# Side-chain replacements in a minibinder against a bacterial UspA domain

The starting design was a 65-residue minibinder that lay against its target, a bacterial UspA domain-containing protein, using two helices and the loop between them. All structures and binding effects described here were inferred by computation, and none was observed experimentally.

Target sequence: MAEEKILLPYNFTGNDQKALNFVIRTFAPRKKEVEIILFNAFTQPPQIETTRSTVMQKLQSNINFVQQKIKEQEKDLKAAKEILIQSGFPEANIRIVFRPRSKDIASEIVDLAAGEGSTVIVLNRKPGRVSRFFIGSTFIKVVLGAADRTVCVAS

Starting binder: DDDDDEDFNLDEYAPELYYAVGMVDDYVNGDDDDFDEEEDDRFLFGIKAAQRLDRKRQRYLRRRQ

The binder's first helix laid Leu17, Val24, Tyr27 and Val28 along the target's helical surface from Val55 to Val66. Its loop reached target Lys69 and Lys126. The second helix began with the acidic Glu37, Asp40 and Asp41, near target Thr43 and Arg101. Further along, binder Phe43, Leu44, Ile47 and Gln51 covered a largely nonpolar patch that included target Pro45, Pro46, Ile48, Met56, Leu59 and Ile63.

## The nonpolar faces of the helices

A design combining p.Val28Tyr and p.Leu44Trp ranked far lower than the start. Binder Val28 had rested against target Asn62 and Phe65, and Leu44 against target Thr43. With large aromatic rings at both positions, no reliable binding arrangement emerged. Crowding was a plausible cause, although either ring could have been responsible.

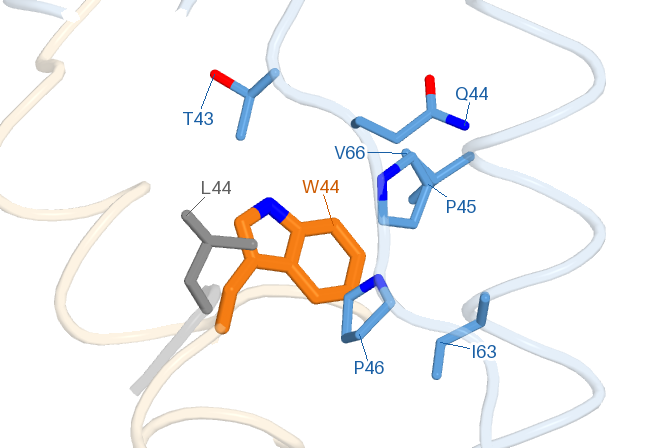
The p.Leu44Trp replacement near target Thr43, Pro45 and Pro46, with the old side chain in gray, the new one in orange and target residues in blue. The close-ups each come from a single predicted structure, whose polar contacts are dashed; the text goes by what most predictions agree on, which may be fewer bonds.

The pair p.Leu17Pro and p.Val24Pro was predicted to be strongly deleterious. Leu17 had contacted target Val55, and Val24 had contacted target Leu59 and Asn62, but the variant could not be placed with confidence. Proline lacks the backbone NH that helical hydrogen bonding needs, so these replacements may have distorted the first helix as well as removing nonpolar surface.

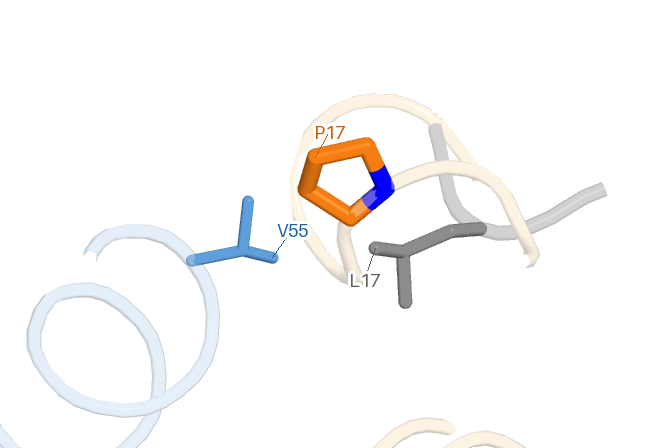
The p.Leu17Pro replacement beside target Val55, superimposed on the earlier pose.

With p.Ala50Ser alone, predicted affinity decreased sharply. Ala50, in the second helix, had only grazed target Met56 and Leu59, yet adding one oxygen left the binder's position uncertain. So light a contact did not readily explain so large an effect. Possibly the hydroxyl was costly to bury beside nonpolar side chains, or serine's lower helix propensity mattered.

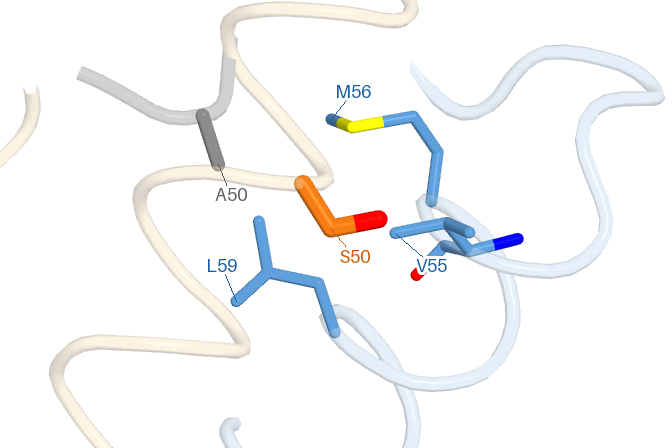
The p.Ala50Ser replacement near target Val55, Met56 and Leu59, overlaid on the earlier pose.

The replacement p.Ile47Val was predicted to be neutral. Isoleucine had reached target Pro46, Leu59 and Ile63, and the shorter valine kept Pro46 and Ile63 while losing Leu59. Binder Gln51 also lost touch with target Met56. A smaller branched, nonpolar side chain apparently sufficed, but it offered no advantage, and the start remained the best design so far.

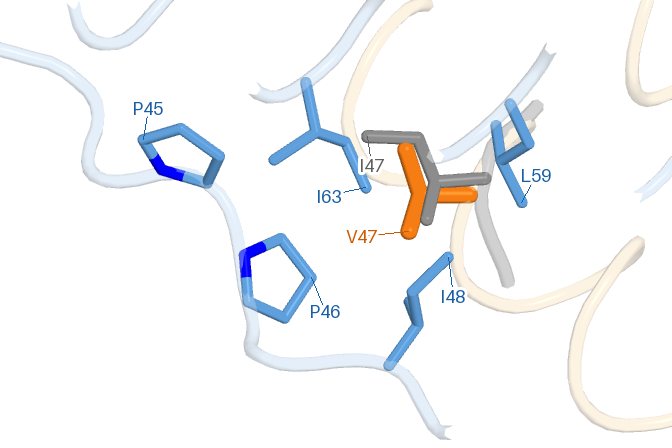
The p.Ile47Val replacement among target Pro45, Pro46, Ile48, Leu59 and Ile63.

A design with p.Val28Ile and p.Phe35Ile ranked about level with the start. Ile28 met target Asn62 and Phe65 just as valine had, suggesting room for an extra carbon. In the loop, Phe35 had made a backbone hydrogen bond to target Lys126, whereas Ile35 only brushed target Lys69 and Lys126. Neither replacement was kept.

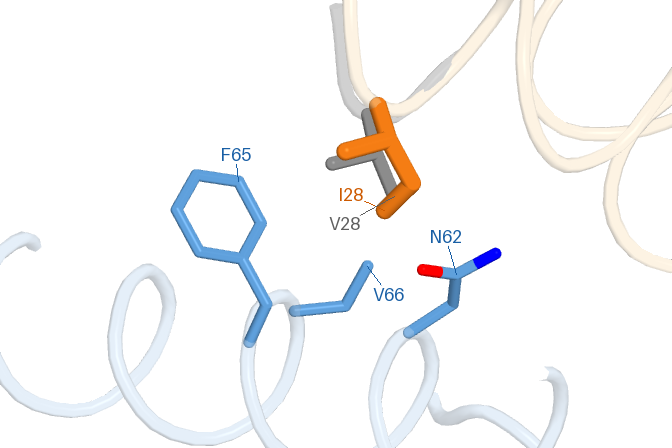
The p.Val28Ile replacement facing target Asn62, Phe65 and Val66.

## The acidic turn and the length of the second helix

The combination of p.Glu37His and p.Gln51Met was predicted to bind more weakly. Glu37 had formed a salt bridge with target Arg101 and a hydrogen bond to the backbone of target Ile105, while sitting close to the like-charged target Asp104. Histidine still touched Arg101 and Ile105 but made neither polar interaction. Met51 kept glutamine's contacts with target Ile48 and Met56 without its hydrogen bond to the backbone of target Glu49. The binder also shifted, and its Ile47 lost target Leu59. Shape contact seemed a poor substitute for polar pairing, though the two positions could not be judged separately.

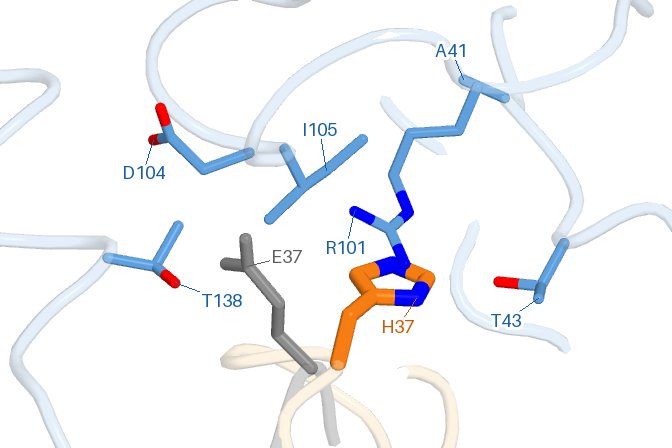
The p.Glu37His replacement near target Arg101, Asp104 and Ile105.

Together, p.Asp36Pro and p.Asp40Phe scored far below the start. Asp36 had been only marginally in touch with target Lys126, while Asp40 had sat against target Thr43 and hydrogen-bonded to it. No dependable complex was obtained. Phenylalanine could not supply that side-chain hydrogen bond and may have been too bulky, while proline may have restricted the loop.

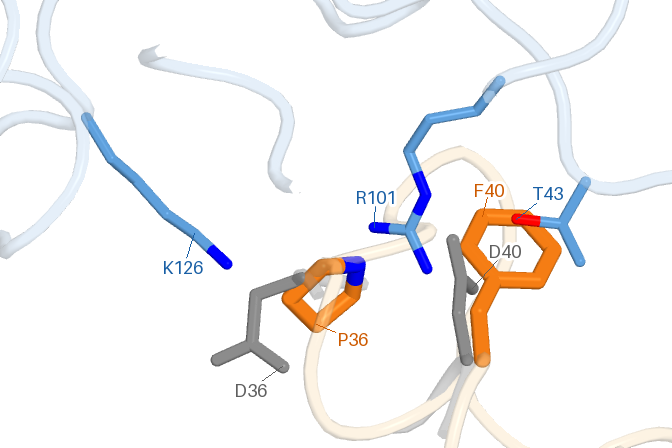
The p.Asp40Phe and p.Asp36Pro replacements with target Thr43, Arg101 and Lys126.

For p.Glu37Lys with p.Asp40Tyr, predicted affinity fell steeply. The binder again lacked a well-defined position. Lysine put a positive charge where glutamate had paired with target Arg101, and tyrosine put a large ring where aspartate had met target Thr43. Repulsion, crowding or both could have accounted for the result.

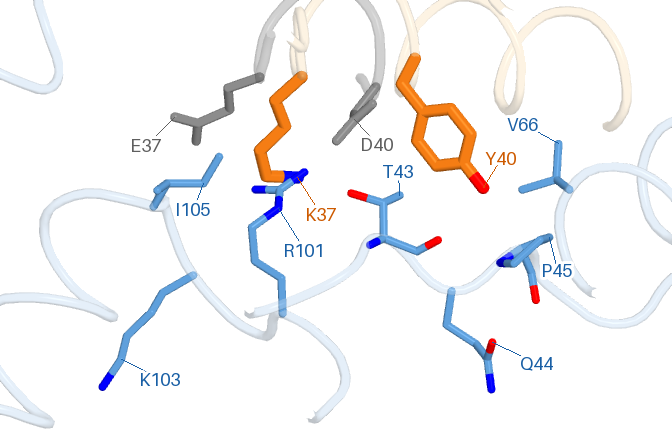
The p.Glu37Lys and p.Asp40Tyr replacements near target Thr43, Arg101 and Ile105, superimposed on the earlier pose.

A design carrying p.Phe43His and p.Gln58Leu ranked much lower than the start. Binder Phe43 had nestled against target Pro45 and Val66, whereas Gln58 had no consistent partner on the target. The variant's placement was unreliable. Putting a smaller, more polar ring into a nonpolar site was the likelier cause, but an indirect effect of Leu58 was not excluded.

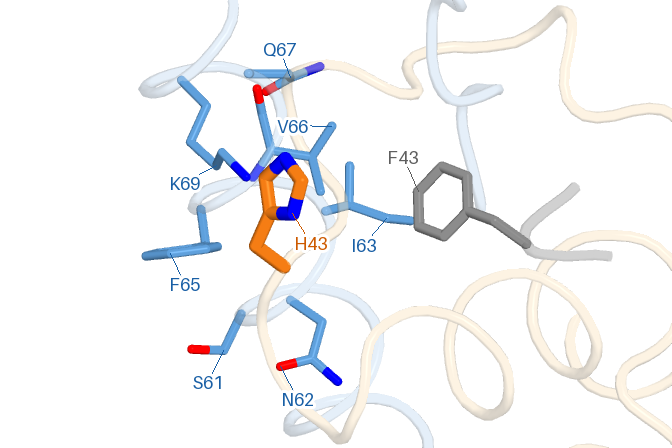
The p.Phe43His replacement overlaid on the earlier pose, with target residues including Asn62, Ile63, Phe65 and Val66.

## Charged edges and the aromatic contact

The pair p.Asp25Ser and p.Arg55Lys was predicted to leave binding about unchanged. Ser25 preserved aspartate's hydrogen bond to target Asn62 but not its salt bridge with target Lys58. Lys55 did not maintain arginine's salt bridge with target Glu49, despite having the same charge. Binder Ile47 lost target Leu59, and Gln51 lost both target Met56 and its backbone hydrogen bond, while binder Asp34 gained a salt bridge with target Lys126. The original bridges appeared dispensable, although the new one may have compensated.

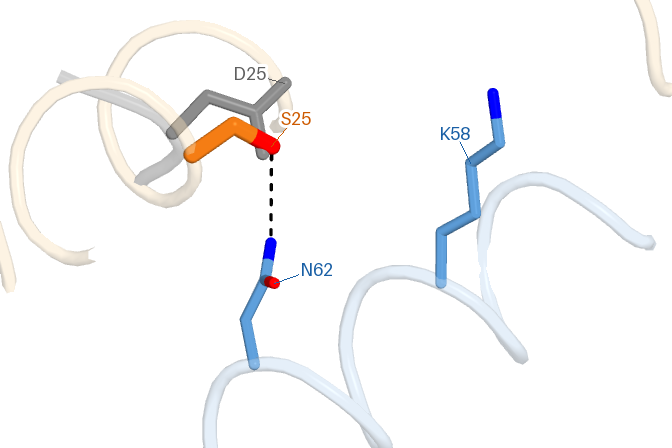
The p.Asp25Ser replacement beside target Lys58 and Asn62.

On its own, p.Phe43Tyr was predicted to be deleterious. The ring still lay against target Pro45 and Val66. Elsewhere, binder Asp32 gained a salt bridge with target Arg129 and Asp34 touched target Lys126, but Gln51 lost its hydrogen bond to the target Glu49 backbone. These changes offered no clear explanation. Taken with the histidine design, the result suggested that this site preferred a ring without polar atoms.

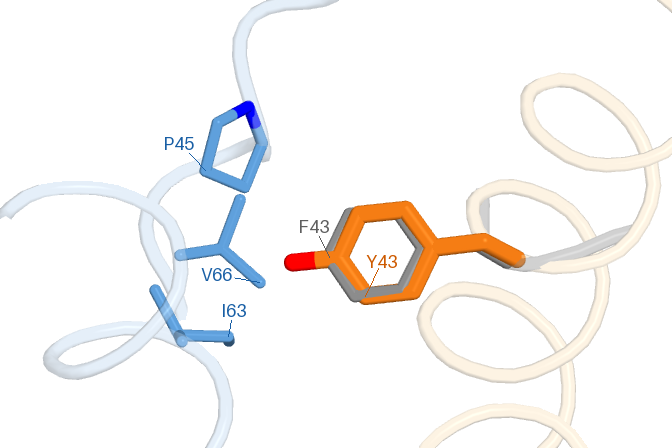
The p.Phe43Tyr replacement among target Pro45, Ile63 and Val66.

A design with p.Asp54Thr and p.Arg55Met ranked alongside the start, which stayed the best design so far. Thr54 leaned on target Met56 as aspartate had, while the uncharged Met55 kept only a glancing contact with target Glu49. Binder Ile47 lost target Leu59, and Gln51 lost its backbone hydrogen bond. Once more the salt bridge to Glu49 seemed optional, as exposed ion pairs competing with water often are.

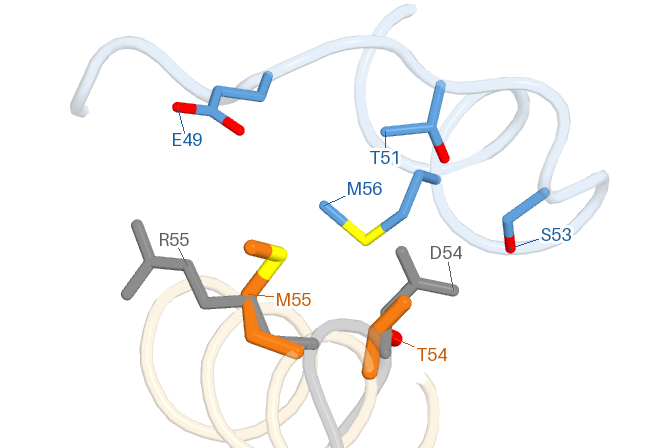
The p.Asp54Thr and p.Arg55Met replacements near target Glu49, Ser53 and Met56.

## The connecting loop and the binder's periphery

With p.Phe35Gln, the binder was predicted to bind more tightly. Position 35 kept its backbone hydrogen bond to target Lys126 and added one to target Arg132, while binder Asp33 came against target Pro127. Because these bonds involved the backbone, the benefit was probably indirect: a polar, flexible side chain may have let the loop settle against this basic region in a way that phenylalanine and isoleucine had not. This became the best design so far, and Gln35 was carried forward.

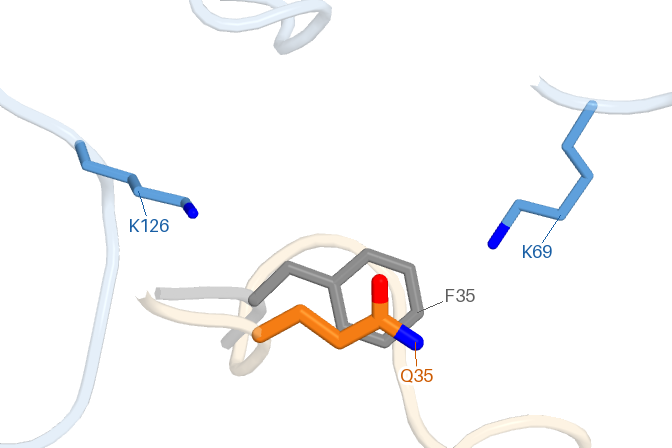
The p.Phe35Gln replacement with target Lys69 and Lys126.

Adding p.Val24Ile and p.Arg55His gave a design that scored below the Gln35 design. Ile24 retained valine's contacts with target Leu59 and Asn62. His55 found no lasting partner in place of target Glu49, and binder Gln51 lost its backbone hydrogen bond. Similar losses had been tolerated earlier, so a tight fit around Ile24 was possible, but the contacts did not settle the matter.

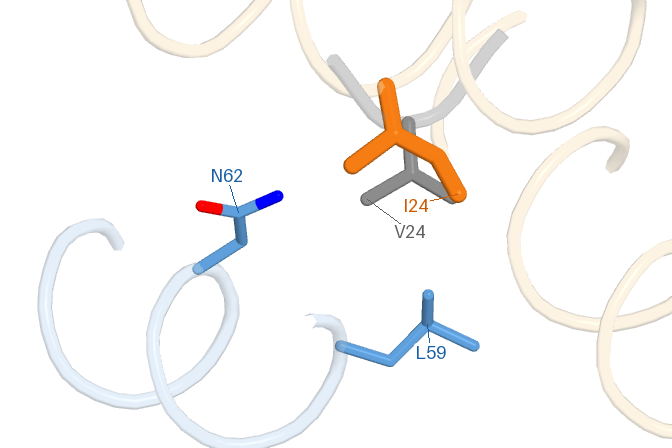
The p.Val24Ile replacement against target Leu59 and Asn62.

The pair p.Gln51Leu and p.Asp54Ile ranked lower than the best design so far. Leu51 still touched target Ile48 and Met56, and Ile54 still touched Met56, so the extra hydrophobicity recruited no new partners. Leucine could not hydrogen-bond to the target Glu49 backbone. Binder Arg55 also lost its salt bridge, Asp33 left target Pro127, and Glu37 fitted less closely against target Arg101. As with Met51, a nonpolar residue at 51 accompanied a decline, though neither was tested alone.

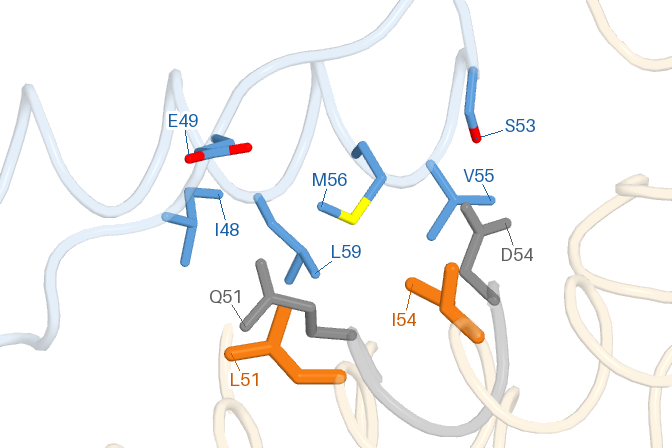
The p.Gln51Leu and p.Asp54Ile replacements near target Ile48, Glu49, Ser53 and Met56.

The replacement p.Asp2Gly was predicted to be neutral and was not kept. Neither residue engaged the target from this position near the N-terminus. Binder Tyr18 and Val21 gained contact with target Val55, and Arg55 lost its salt bridge, showing that modelled contacts could come and go far from a replacement with little consequence.

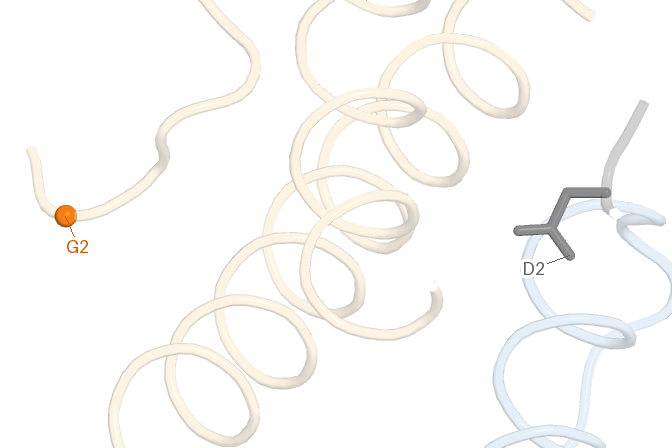
The p.Asp2Gly replacement, with the old binder overlaid on the new pose and no target residue near enough to draw.

## The second helix around target Thr43 and Leu59

With p.Glu37Asp and p.Asp40Ser, predicted affinity increased over the Gln35 design. Asp37 kept the salt bridge with target Arg101 and the hydrogen bond to the target Ile105 backbone, and it remained near target Asp104. Ser40 kept the hydrogen bond to target Thr43 and added one to Arg101, while binder Phe43 gained contact with Thr43. Shorter side chains may have allowed a closer fit without sacrificing polar partners. Credit belonged to the pair, and both were retained in the new best design so far.

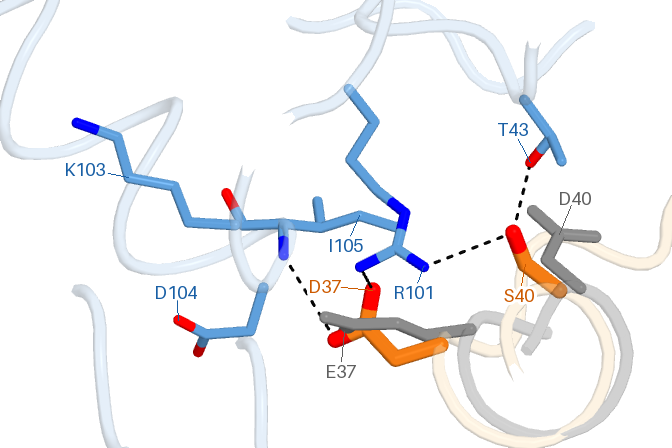
The p.Glu37Asp and p.Asp40Ser replacements near target Thr43, Arg101, Asp104 and Ile105.

On that background, p.Ser40Thr with p.Ala50Leu was predicted to be severely deleterious. Ser40 had hydrogen-bonded to target Thr43 and Arg101, and Ala50 had lightly touched target Met56 and Leu59. The variant yielded no trustworthy arrangement. Threonine's extra methyl might have crowded position 40, or leucine's shape might have fitted poorly at 50.

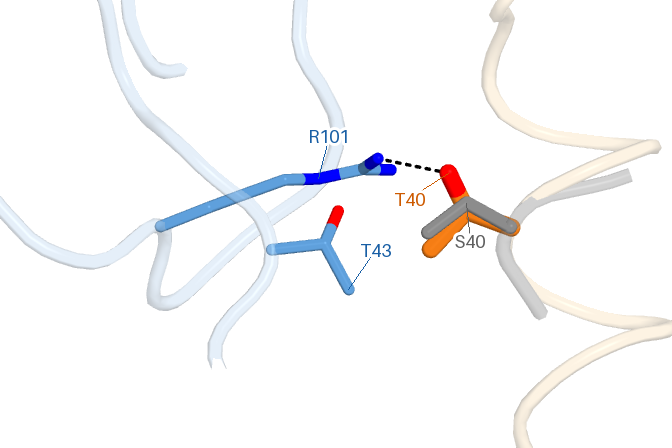
The p.Ser40Thr replacement beside target Thr43 and Arg101.

A design with p.Leu44Ile and p.Ala50Ile scored above the best design so far. Ile44 kept leucine's contact with target Thr43 and extended to target Pro46, and Ile50 made firm contact with target Leu59. Binder Tyr27 also reached Thr43, although Ser40 lost its hydrogen bond to target Arg101. Better filling of the nonpolar patch probably helped, without either isoleucine being isolated as the cause. Position 50 evidently could hold more than alanine, so size alone did not explain the leucine result. Both replacements were kept.

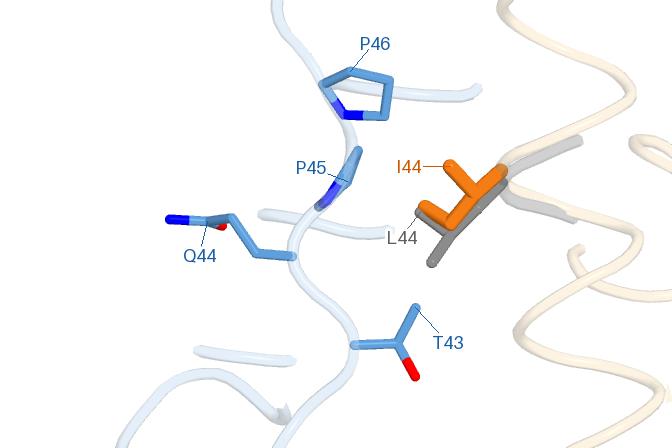
The p.Leu44Ile replacement near target Thr43, Gln44, Pro45 and Pro46.

## The assembled interface

That design was the best overall, carrying p.Phe35Gln, p.Glu37Asp, p.Asp40Ser, p.Leu44Ile and p.Ala50Ile. It ranked far higher than the start, and its interface was predicted with confidence.

Final binder: DDDDDEDFNLDEYAPELYYAVGMVDDYVNGDDDDQDDEESDRFIFGIKAIQRLDRKRQRYLRRRQ

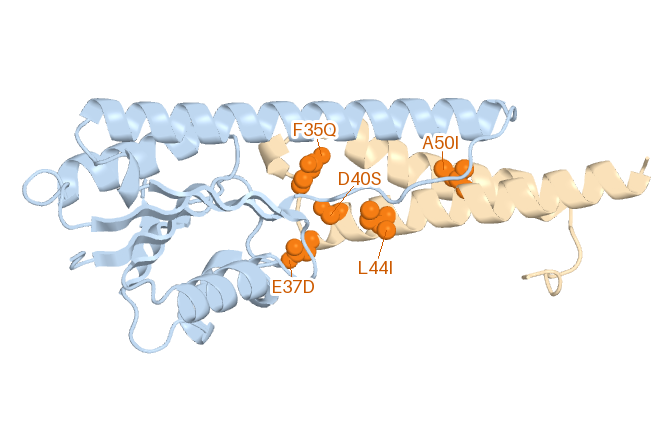
The whole final complex, with the target in pale blue, the binder in pale orange and side chains that differ from the start as orange spheres.

The predictions favored a closely fitted nonpolar center: binder Phe43 against target Pro45 and Val66, and branched aliphatic residues at 44, 47 and 50 against target Pro46, Leu59 and Ile63. Leu17, Val24, Tyr27 and Val28 supported it from the first helix. Beside this center, they favored a short acid at 37 for target Arg101 and the Ile105 backbone, a small hydrogen-bonding residue at 40 for target Thr43, and glutamine at 35 in the loop facing target Lys126. Gln51 combined nonpolar contact with a backbone hydrogen bond, while the salt bridges from 25 and 55 appeared less important.

The clearest things to avoid were tyrosine at 43 and serine at 50, each predicted to be deleterious alone. Paired replacements also argued, less directly, against prolines in the first helix, large rings at 28, 40 or 44, losing the acid at 37, and making position 51 purely nonpolar.